The starting design is a 68-residue minibinder with two helices, set against a DUF7674 domain-containing protein from an unclassified Collinsella.

Target sequence: MTEHELNAILMDAFPELKEELTLYMEEDGDGMDTGCFLTHEDVLHPFIDQAFKDEDQQILKRVGAYVERLLNLNDEYAENVAIVGIVEWIALDRPPLASLIPFGPKAQAAISEYRAEGNAQ

Starting design: MSRYERFLQEAEEQLQRVMPEALDVLTHGDDGDDEIRERVIRKLRKALLAYLTARRLYWRNERRRRRR

Predicted structure:
Amino acid sequence: MTEHELNAILMDAFPELKEELTLYMEEDGDGMDTGCFLTHEDVLHPFIDQAFKDEDQQILKRVGAYVERLLNLNDEYAENVAIVGIVEWIALDRPPLASLIPFGPKAQAAISEYRAEGNAQ
Amino acid sequence: MSRYERFLQEAEEQLQRVMPEALDVLTHGDDGDDEIRERVIRKLRKALLAYLTARRLYWRNERRRRRR
Repeated sequence: MTEHELNAILMDAFPELKEELTLYMEEDGDGMDTGCFLTHEDVLHPFIDQAFKDEDQQILKRVGAYVERLLNLNDEYAENVAIVGIVEWIALDRPPLASLIPFGPKAQAAISEYRAEGNAQ
Repeated sequence: MSRYERFLQEAEEQLQRVMPEALDVLTHGDDGDDEIRERVIRKLRKALLAYLTARRLYWRNERRRRRR
């Protein structure tokens, strides 16, 4: 899966971010080919942070669904963005969000595997 | 390529694009356009924070793989 394809999925999942993503991609200089870890880190994460502050459970539900959507693509790049770019960010830097976002079964399996790796010390 | 290596690569490439642009704007003395300067500083700050995040996750994962 290309950066263009994954960024298009991000815009489809969160249409309210389309203007901000477009501006970010123009400033980056690569347009829709902008690295997807960057678009998720710099645009999606602040959006999730705002949803947490606003107690907007509908947006948090959409985040959980988005992570499952990426994992269901059965694509290494999409999986890596979902796991590292969203799930691990929440687990490490935003622990209160981990219990508020309704993660689906594939994300739950990944969280369990991540915890096993971290706790195997 | 590990999932952490790709994030770090993306963040490094972005920083490499942003740094020369920022230095050019900041070294031309008083350009008089605060809006352009603020935009460049914002871009640089975002690129640095993404890089530091990617670097932290990369080395945290490397330590987990290497027992300590």

The binder's first helix lies across target F37 and L38, while its second runs past target E27, E41 and Y114. All structures and binding outcomes here are computed, not measured. Each candidate is compared with the reference, the best design so far. Residues belong to the binder unless marked as the target's.

## Candidate 1: R3V/E10Q/R64K

R3 pairs with target E79, and R64 with target E117. E10 hydrogen-bonds to target Y77 and the backbone of target C36 and F37. Is R3V/E10Q/R64K predicted to bind better than the reference, worse, or the same?

Result: Worse. The model cannot place it confidently. Glutamine lacks the charge that may anchor E10 to the backbone, though the other edits could contribute.

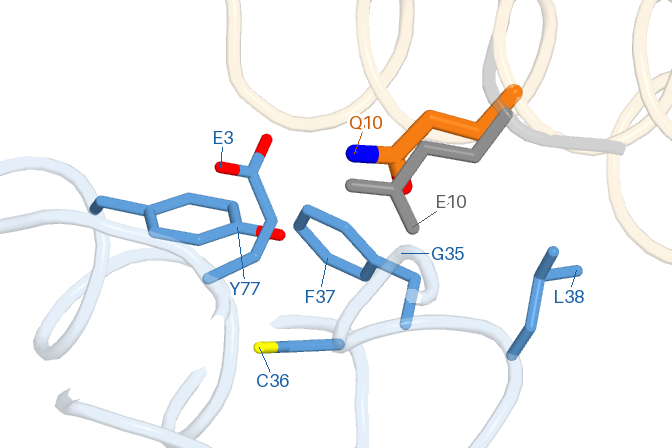
E10Q overlaid on the reference pose near target C36, F37 and Y77, with the old side chain gray, the new orange and target residues blue. These views use one predicted model apiece and draw its polar contacts as dashes; a bond that most other predictions lack is treated as absent in the text.

## Candidate 2: M1I/R39E

M1 only brushes target E76, and R39 target E27. What happens to predicted binding with M1I/R39E?

Result: It likely goes down, and no reliable pose emerges. Such faint contacts explain little, although a new negative charge near target E27 could be repelled.

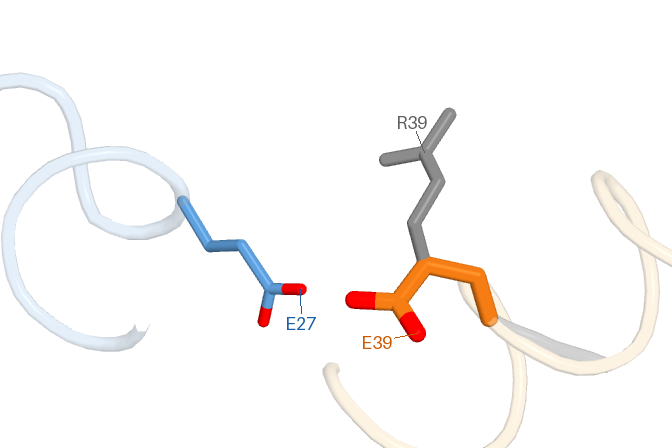
R39E overlaid on the reference pose near target E27.

## Candidate 3: R6L/L57K

R6 forms a salt bridge with target E3 and rests on target F37 and Y77. L57 grazes target V84 and L92. Would R6L/L57K be expected to lose grip?

Result: No, its predicted grip tightens, and it becomes the reference. L6 packs against target F37, while K57 and the unedited R60 pair with target E88. Leucine on an aromatic ring and lysine beside an acid both make chemical sense, so either could account for the gain.

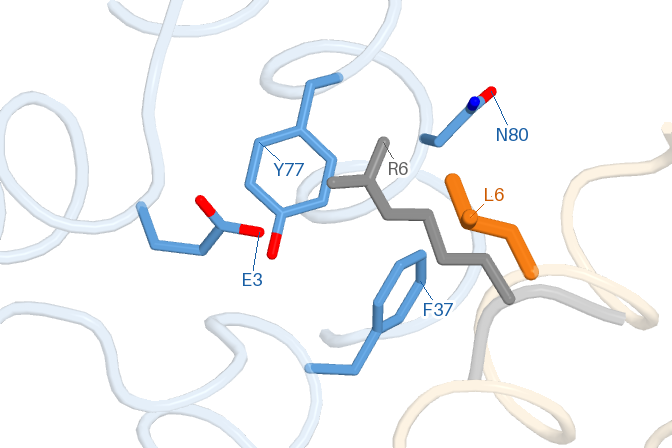
R6L with target E3, F37, Y77 and N80.

## Candidate 4: A11W/K43R

A11 makes marginal contact with target L38, and K43 hydrogen-bonds to the backbone of target E27. How does A11W/K43R compare in predicted binding?

Result: Far worse, with no dependable pose. Tryptophan may be too bulky beside target L38, or arginine may fit poorly where lysine sat.

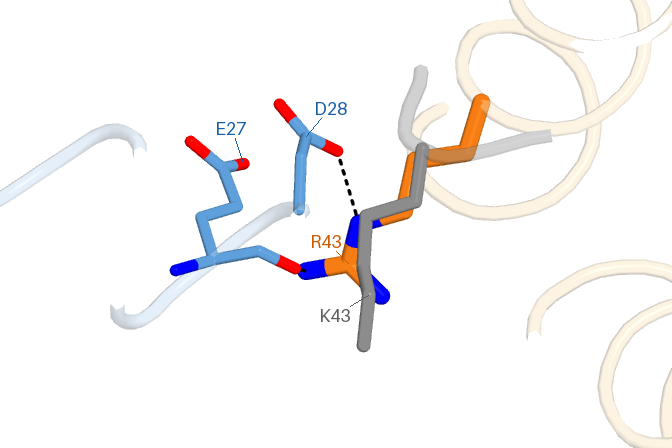
K43R with target E27 and D28.

## Candidate 5: E10S/R56K

E10 bonds to target Y77 and the backbone of target C36 and F37, while R56 pairs with target D93. Where does predicted binding go with E10S/R56K?

Result: It likely falls sharply, and the placement is uncertain. R56K keeps its charge, so suspicion leans toward serine, which lacks glutamate's reach and charge.

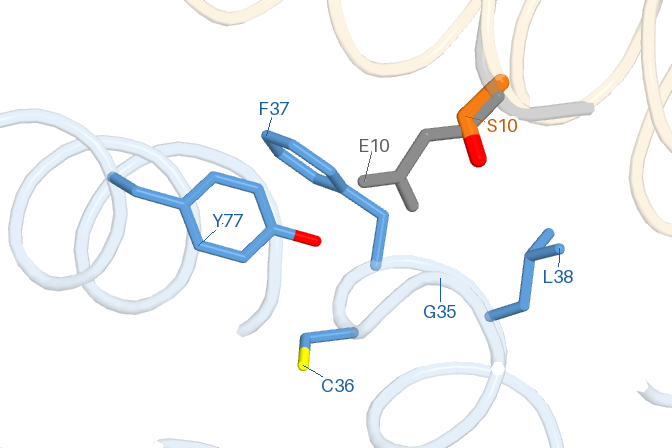
E10S overlaid on the reference pose near target C36, F37 and Y77.

## Candidate 6: A11M/R17K

A11 sits at the edge of target L38, and R17 now only skims target D28, G29 and D30. Would A11M/R17K loosen the modelled grip?

Result: No, it tightens greatly, and this becomes the reference. M11 packs on target L38, plausibly filling space that alanine left empty. K17 pairs with target D30 and bonds to the backbone of target G29. The pose also shifts, taking R3 from target E79 and N80 to target Y114, so the gain may extend beyond the edited sites.

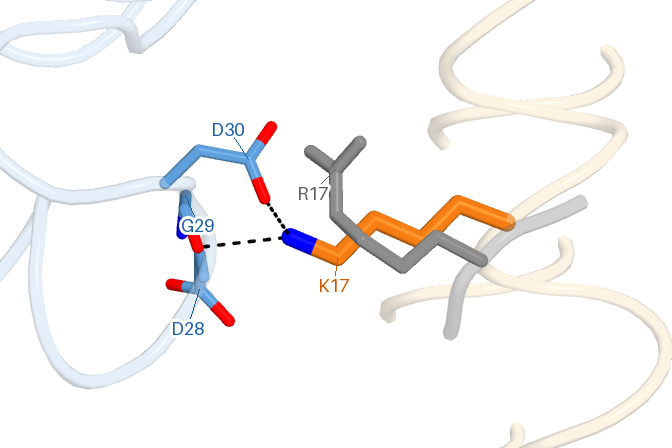
R17K with target D28, G29 and D30.

## Candidate 7: E13R/Q14N/R64K

E13 has no lasting target contact, Q14 rests on target L38, and R64 pairs with target E117. Is E13R/Q14N/R64K predicted to be better, worse, or the same?

Result: Better, and all three edits carry forward. N14 and K64 keep those contacts, and R13 just reaches target E3. The contacts hardly explain the gain, but swapping an acid for a base may suit this acidic surface.

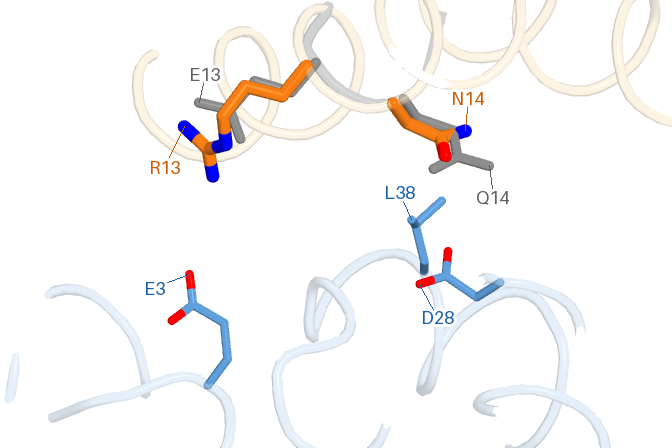
Q14N and E13R with target E3, D28 and L38.

## Candidate 8: Y4W/K43H

Y4 packs on target V84 and hydrogen-bonds to target E88 and Y114. K43 bonds to the backbone of target E27. What does Y4W/K43H do to predicted binding?

Result: It likely drops steeply. W4 still contacts the same residues but loses the bond to target Y114, and H43 has no steady partner. Either lost hydrogen bond could matter.

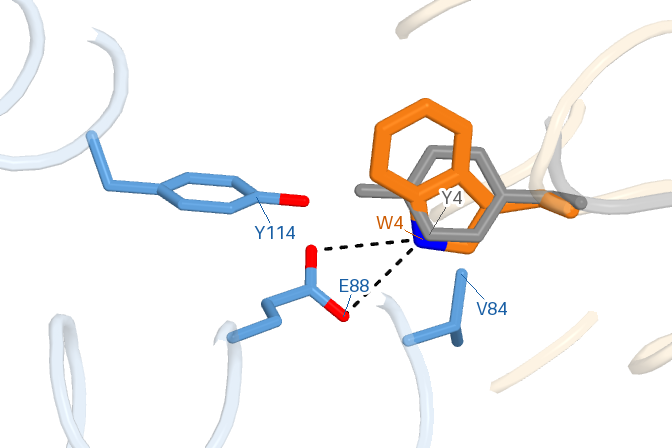
Y4W with target V84, E88 and Y114.

## Candidate 9: L6A/P20G

L6 lies against target F37, E76 and Y77, while P20 has no steady contact. Would L6A/P20G be expected to lose grip?

Result: Yes, its predicted grip loosens. A6 only grazes target F37 and N80, and R3 trades target E113 for target E79. Alanine probably leaves this patch underfilled, though G20 could also make the helix more flexible.

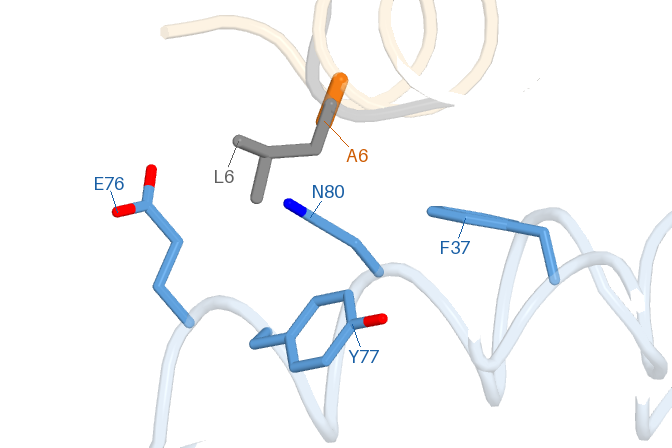
L6A with target F37, E76, Y77 and N80.

## Candidate 10: E10D/K43A

E10 now bonds to the backbone of target C36, F37 and L38, plus target Y77. K43 bonds to the backbone of target E27. How does E10D/K43A compare in predicted binding?

Result: Far worse. D10 keeps its bonds to target C36 and Y77, loses the rest, and sits near the like-charged target E3. A43 loses contact. Aspartate seems too short despite its charge, but the loss at position 43 may count too.

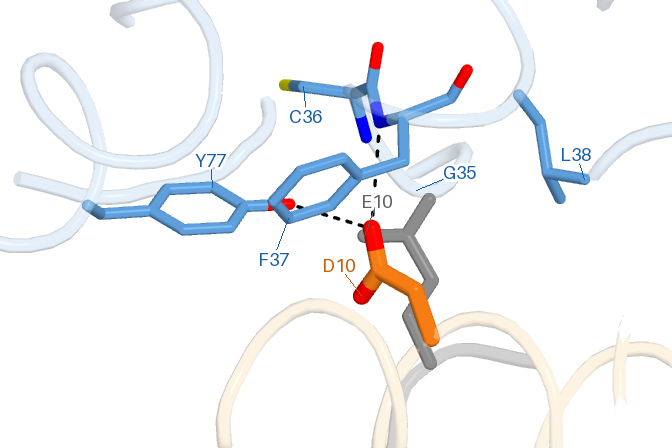
E10D with target C36, F37, L38 and Y77.

## Candidate 11: Y4F/E10K/K17E

Y4 bonds to target E88 and Y114, E10 to the backbone of target C36 to L38, and K17 pairs with target D28 and D30. What happens to predicted binding with Y4F/E10K/K17E?

Result: It likely plunges, leaving no trustworthy pose. Each edit is suspect: F4 lacks the hydroxyl, K10 cannot accept backbone hydrogen bonds, and E17 would face acids.

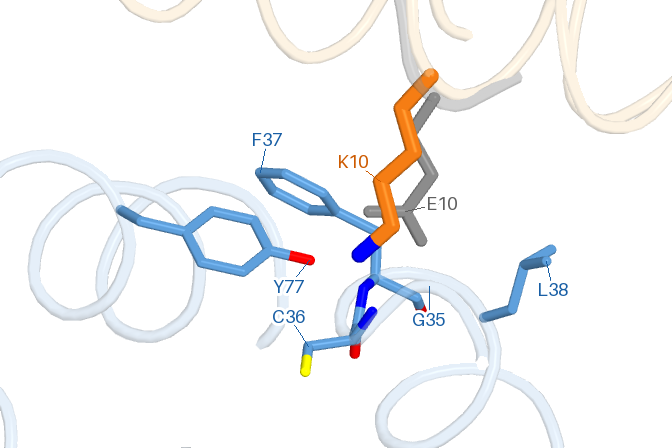
E10K overlaid on the reference pose near target C36, F37 and L38.

## Candidate 12: F7Y/E21L/N61E

F7 packs against target F37 and V84. Neither E21 nor N61 holds a target contact. Would F7Y/E21L/N61E weaken the modelled grip?

Result: Yes, greatly, and the model settles on no clear pose. The cause is uncertain, though E61 adds negative charge to a helix facing target acids.

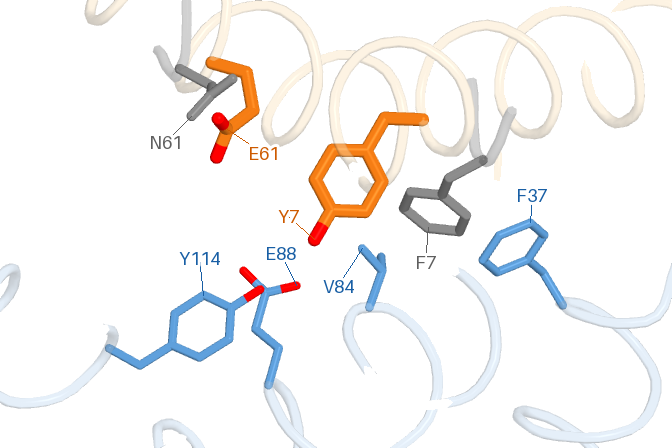
F7Y and N61E overlaid on the reference pose near target F37, V84, E88 and Y114.

## Candidate 13: L6A/F7Y/L23A

L6 and F7 both rest on target F37, while L23 has no steady contact. Is L6A/F7Y/L23A predicted to be better, worse, or the same?

Result: Worse. Y7 keeps its packing and adds a hydrogen bond to target E41, so tyrosine can fit here. A6 again makes only faint contact, and R3 again leaves target E113. The echo of candidate 9 points toward L6A.

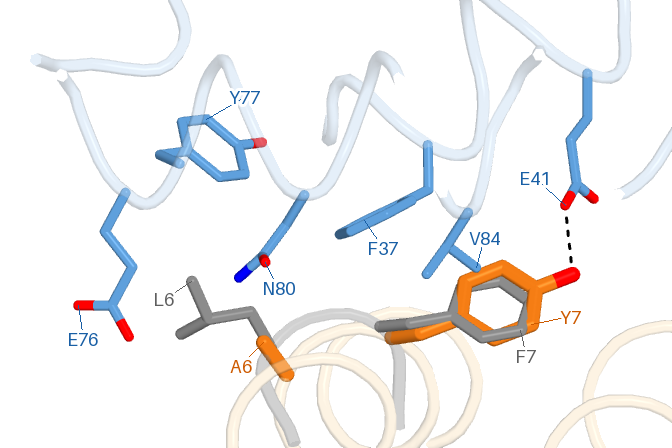
F7Y and L6A with target F37, E41, Y77 and V84.

## Candidate 14: E10Y/R39A

E10 holds the backbone of target C36 to L38, and R39 lightly touches target E27. Which way does E10Y/R39A move predicted binding?

Result: It likely goes far down, with no convincing pose. A bulky, neutral ring probably cannot stand in for the carboxylate, although R39A is not tested separately.

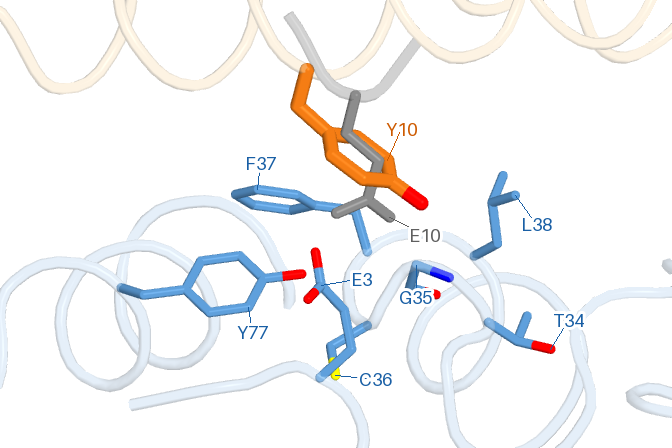
E10Y with target G35, C36, F37, L38 and Y77.

## Candidate 15: E10A/K57R

E10 bonds to target Y77 and the nearby backbone, and K57 pairs with target E88. Would E10A/K57R be expected to lose grip?

Result: Yes, its predicted grip loosens greatly, and its position is unresolved. Arginine preserves the charge at 57, so alanine's lack of side-chain hydrogen bonds is the likelier cause.

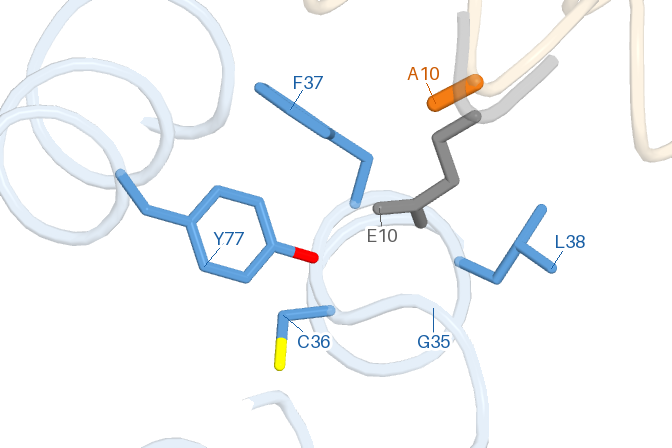
E10A with target C36, F37, L38 and Y77.

## Candidate 16: Y4W/L6Y/E10V

Y4 contacts target V84, E88 and Y114, while L6 and E10 both meet target F37 and Y77. How does Y4W/L6Y/E10V compare in predicted binding?

Result: Far worse, without a reliable pose. Valine cannot make glutamate's hydrogen bonds, and the larger rings may add crowding.

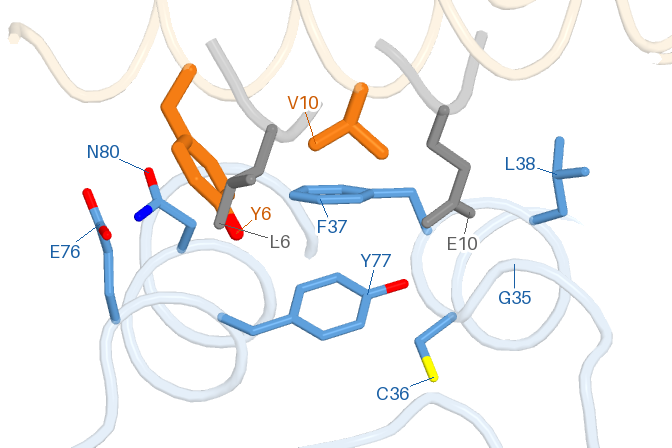
L6Y and E10V with target F37, E76 and Y77.

## Candidate 17: K46E/K57H

K46 forms a salt bridge with target D42, and K57 with target E88. What happens to predicted binding with K46E/K57H?

Result: It likely falls a long way, and no firm pose is found. E46 would confront a like charge, and histidine is shorter than lysine and mostly neutral, so both bridges are probably lost.

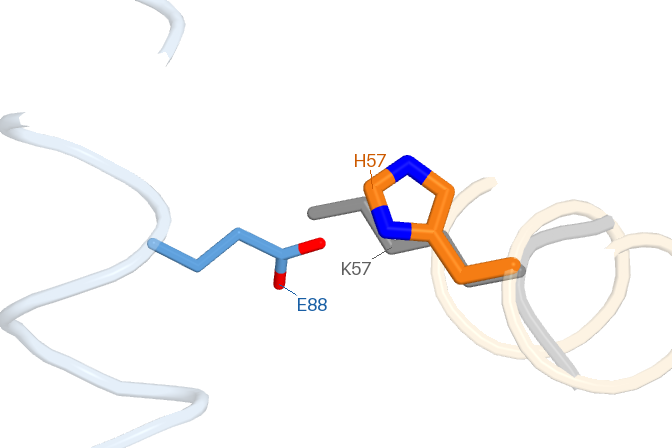
K57H overlaid on the reference pose near target E88.

## Candidate 18: L6F/G29A/D34V

L6 covers target F37, E76 and Y77. G29 and D34 make no steady target contact. Would L6F/G29A/D34V loosen the modelled grip?

Result: No, it stays about the same, and the reference is kept. F6 retains leucine's contacts and adds target N80, while A29 and V34 remain uninvolved. Position 6 appears to accept either large hydrophobic side chain.

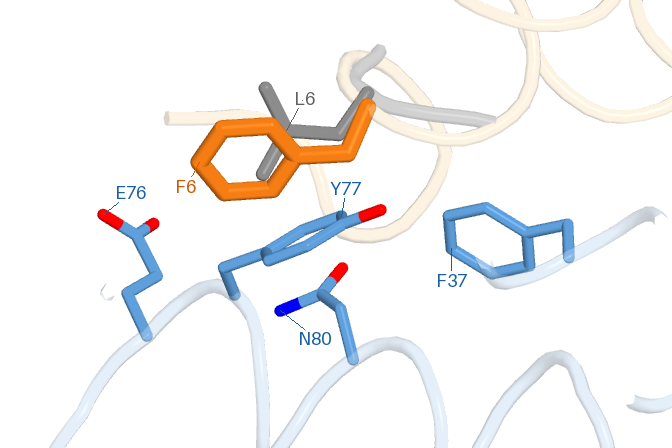
L6F with target F37, E76, Y77 and N80.

## Candidate 19: R3D/E10L

R3 packs on target I83 and V84, pairs with target E113 and bonds to target Y114. E10 bonds to the backbone of target C36 to L38. Is R3D/E10L predicted to be better, worse, or the same?

Result: Far worse, and it cannot be placed with confidence. D3 would bring an acid toward target acids, and L10 offers bulk without hydrogen bonding. Either could be responsible.

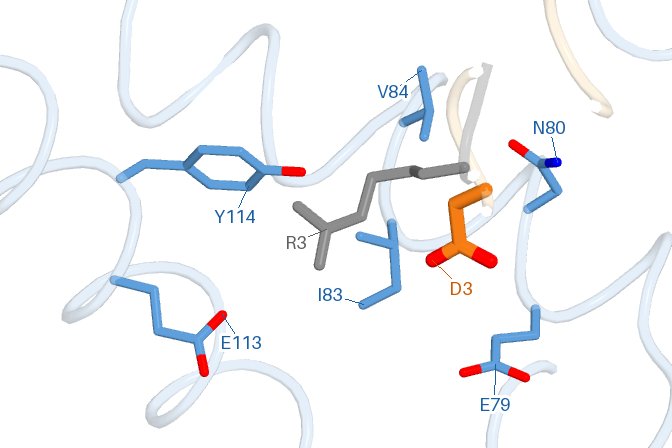
R3D with target E79, I83, V84, E113 and Y114.

## What the target wants

The best design is candidate 7, carrying R6L/A11M/E13R/Q14N/R17K/L57K/R64K. Its interface is modelled with confidence, and it is predicted to bind far better than the start.

Final design: MSRYELFLQEMERNLQKVMPEALDVLTHGDDGDDEIRERVIRKLRKALLAYLTARRKYWRNERKRRRR

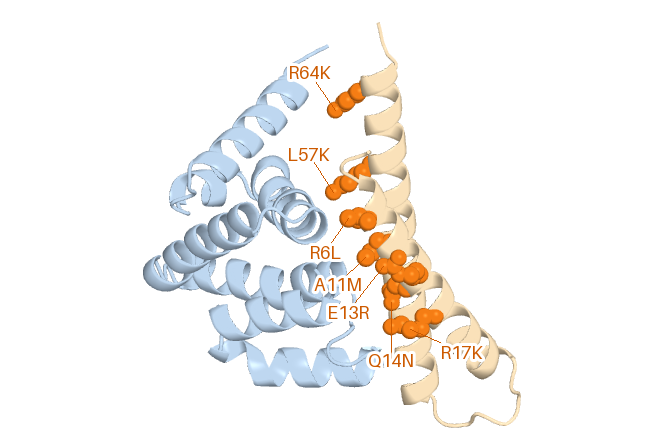
The final complex, with the target pale blue, the binder pale orange and side chains that differ from the start as orange spheres.

The predictions favor glutamate at position 10, where it meets the start of a target helix at C36 to L38 and probably accepts hydrogen bonds from exposed backbone NH groups. Every candidate replacing it fares worse, though each also carries other edits.

Around it, they favor hydrophobic cover for target F37, L38 and V84: leucine or phenylalanine at 6, phenylalanine at 7 and methionine at 11. Tyrosine at 4 combines packing with hydrogen bonds to target E88 and Y114.

The acidic rim appears to suit long, positive side chains: R3 for target E113, K17 for target D28 and D30, K46 for target D42, K57 for target E88 and K64 for target E117, with K43 holding the backbone of target E27. Since no edit is tested alone, the cautions are inferences: avoid placing acids along that rim, shrinking position 6 to alanine, putting tryptophan at 4 or 11, and replacing K43 or E10.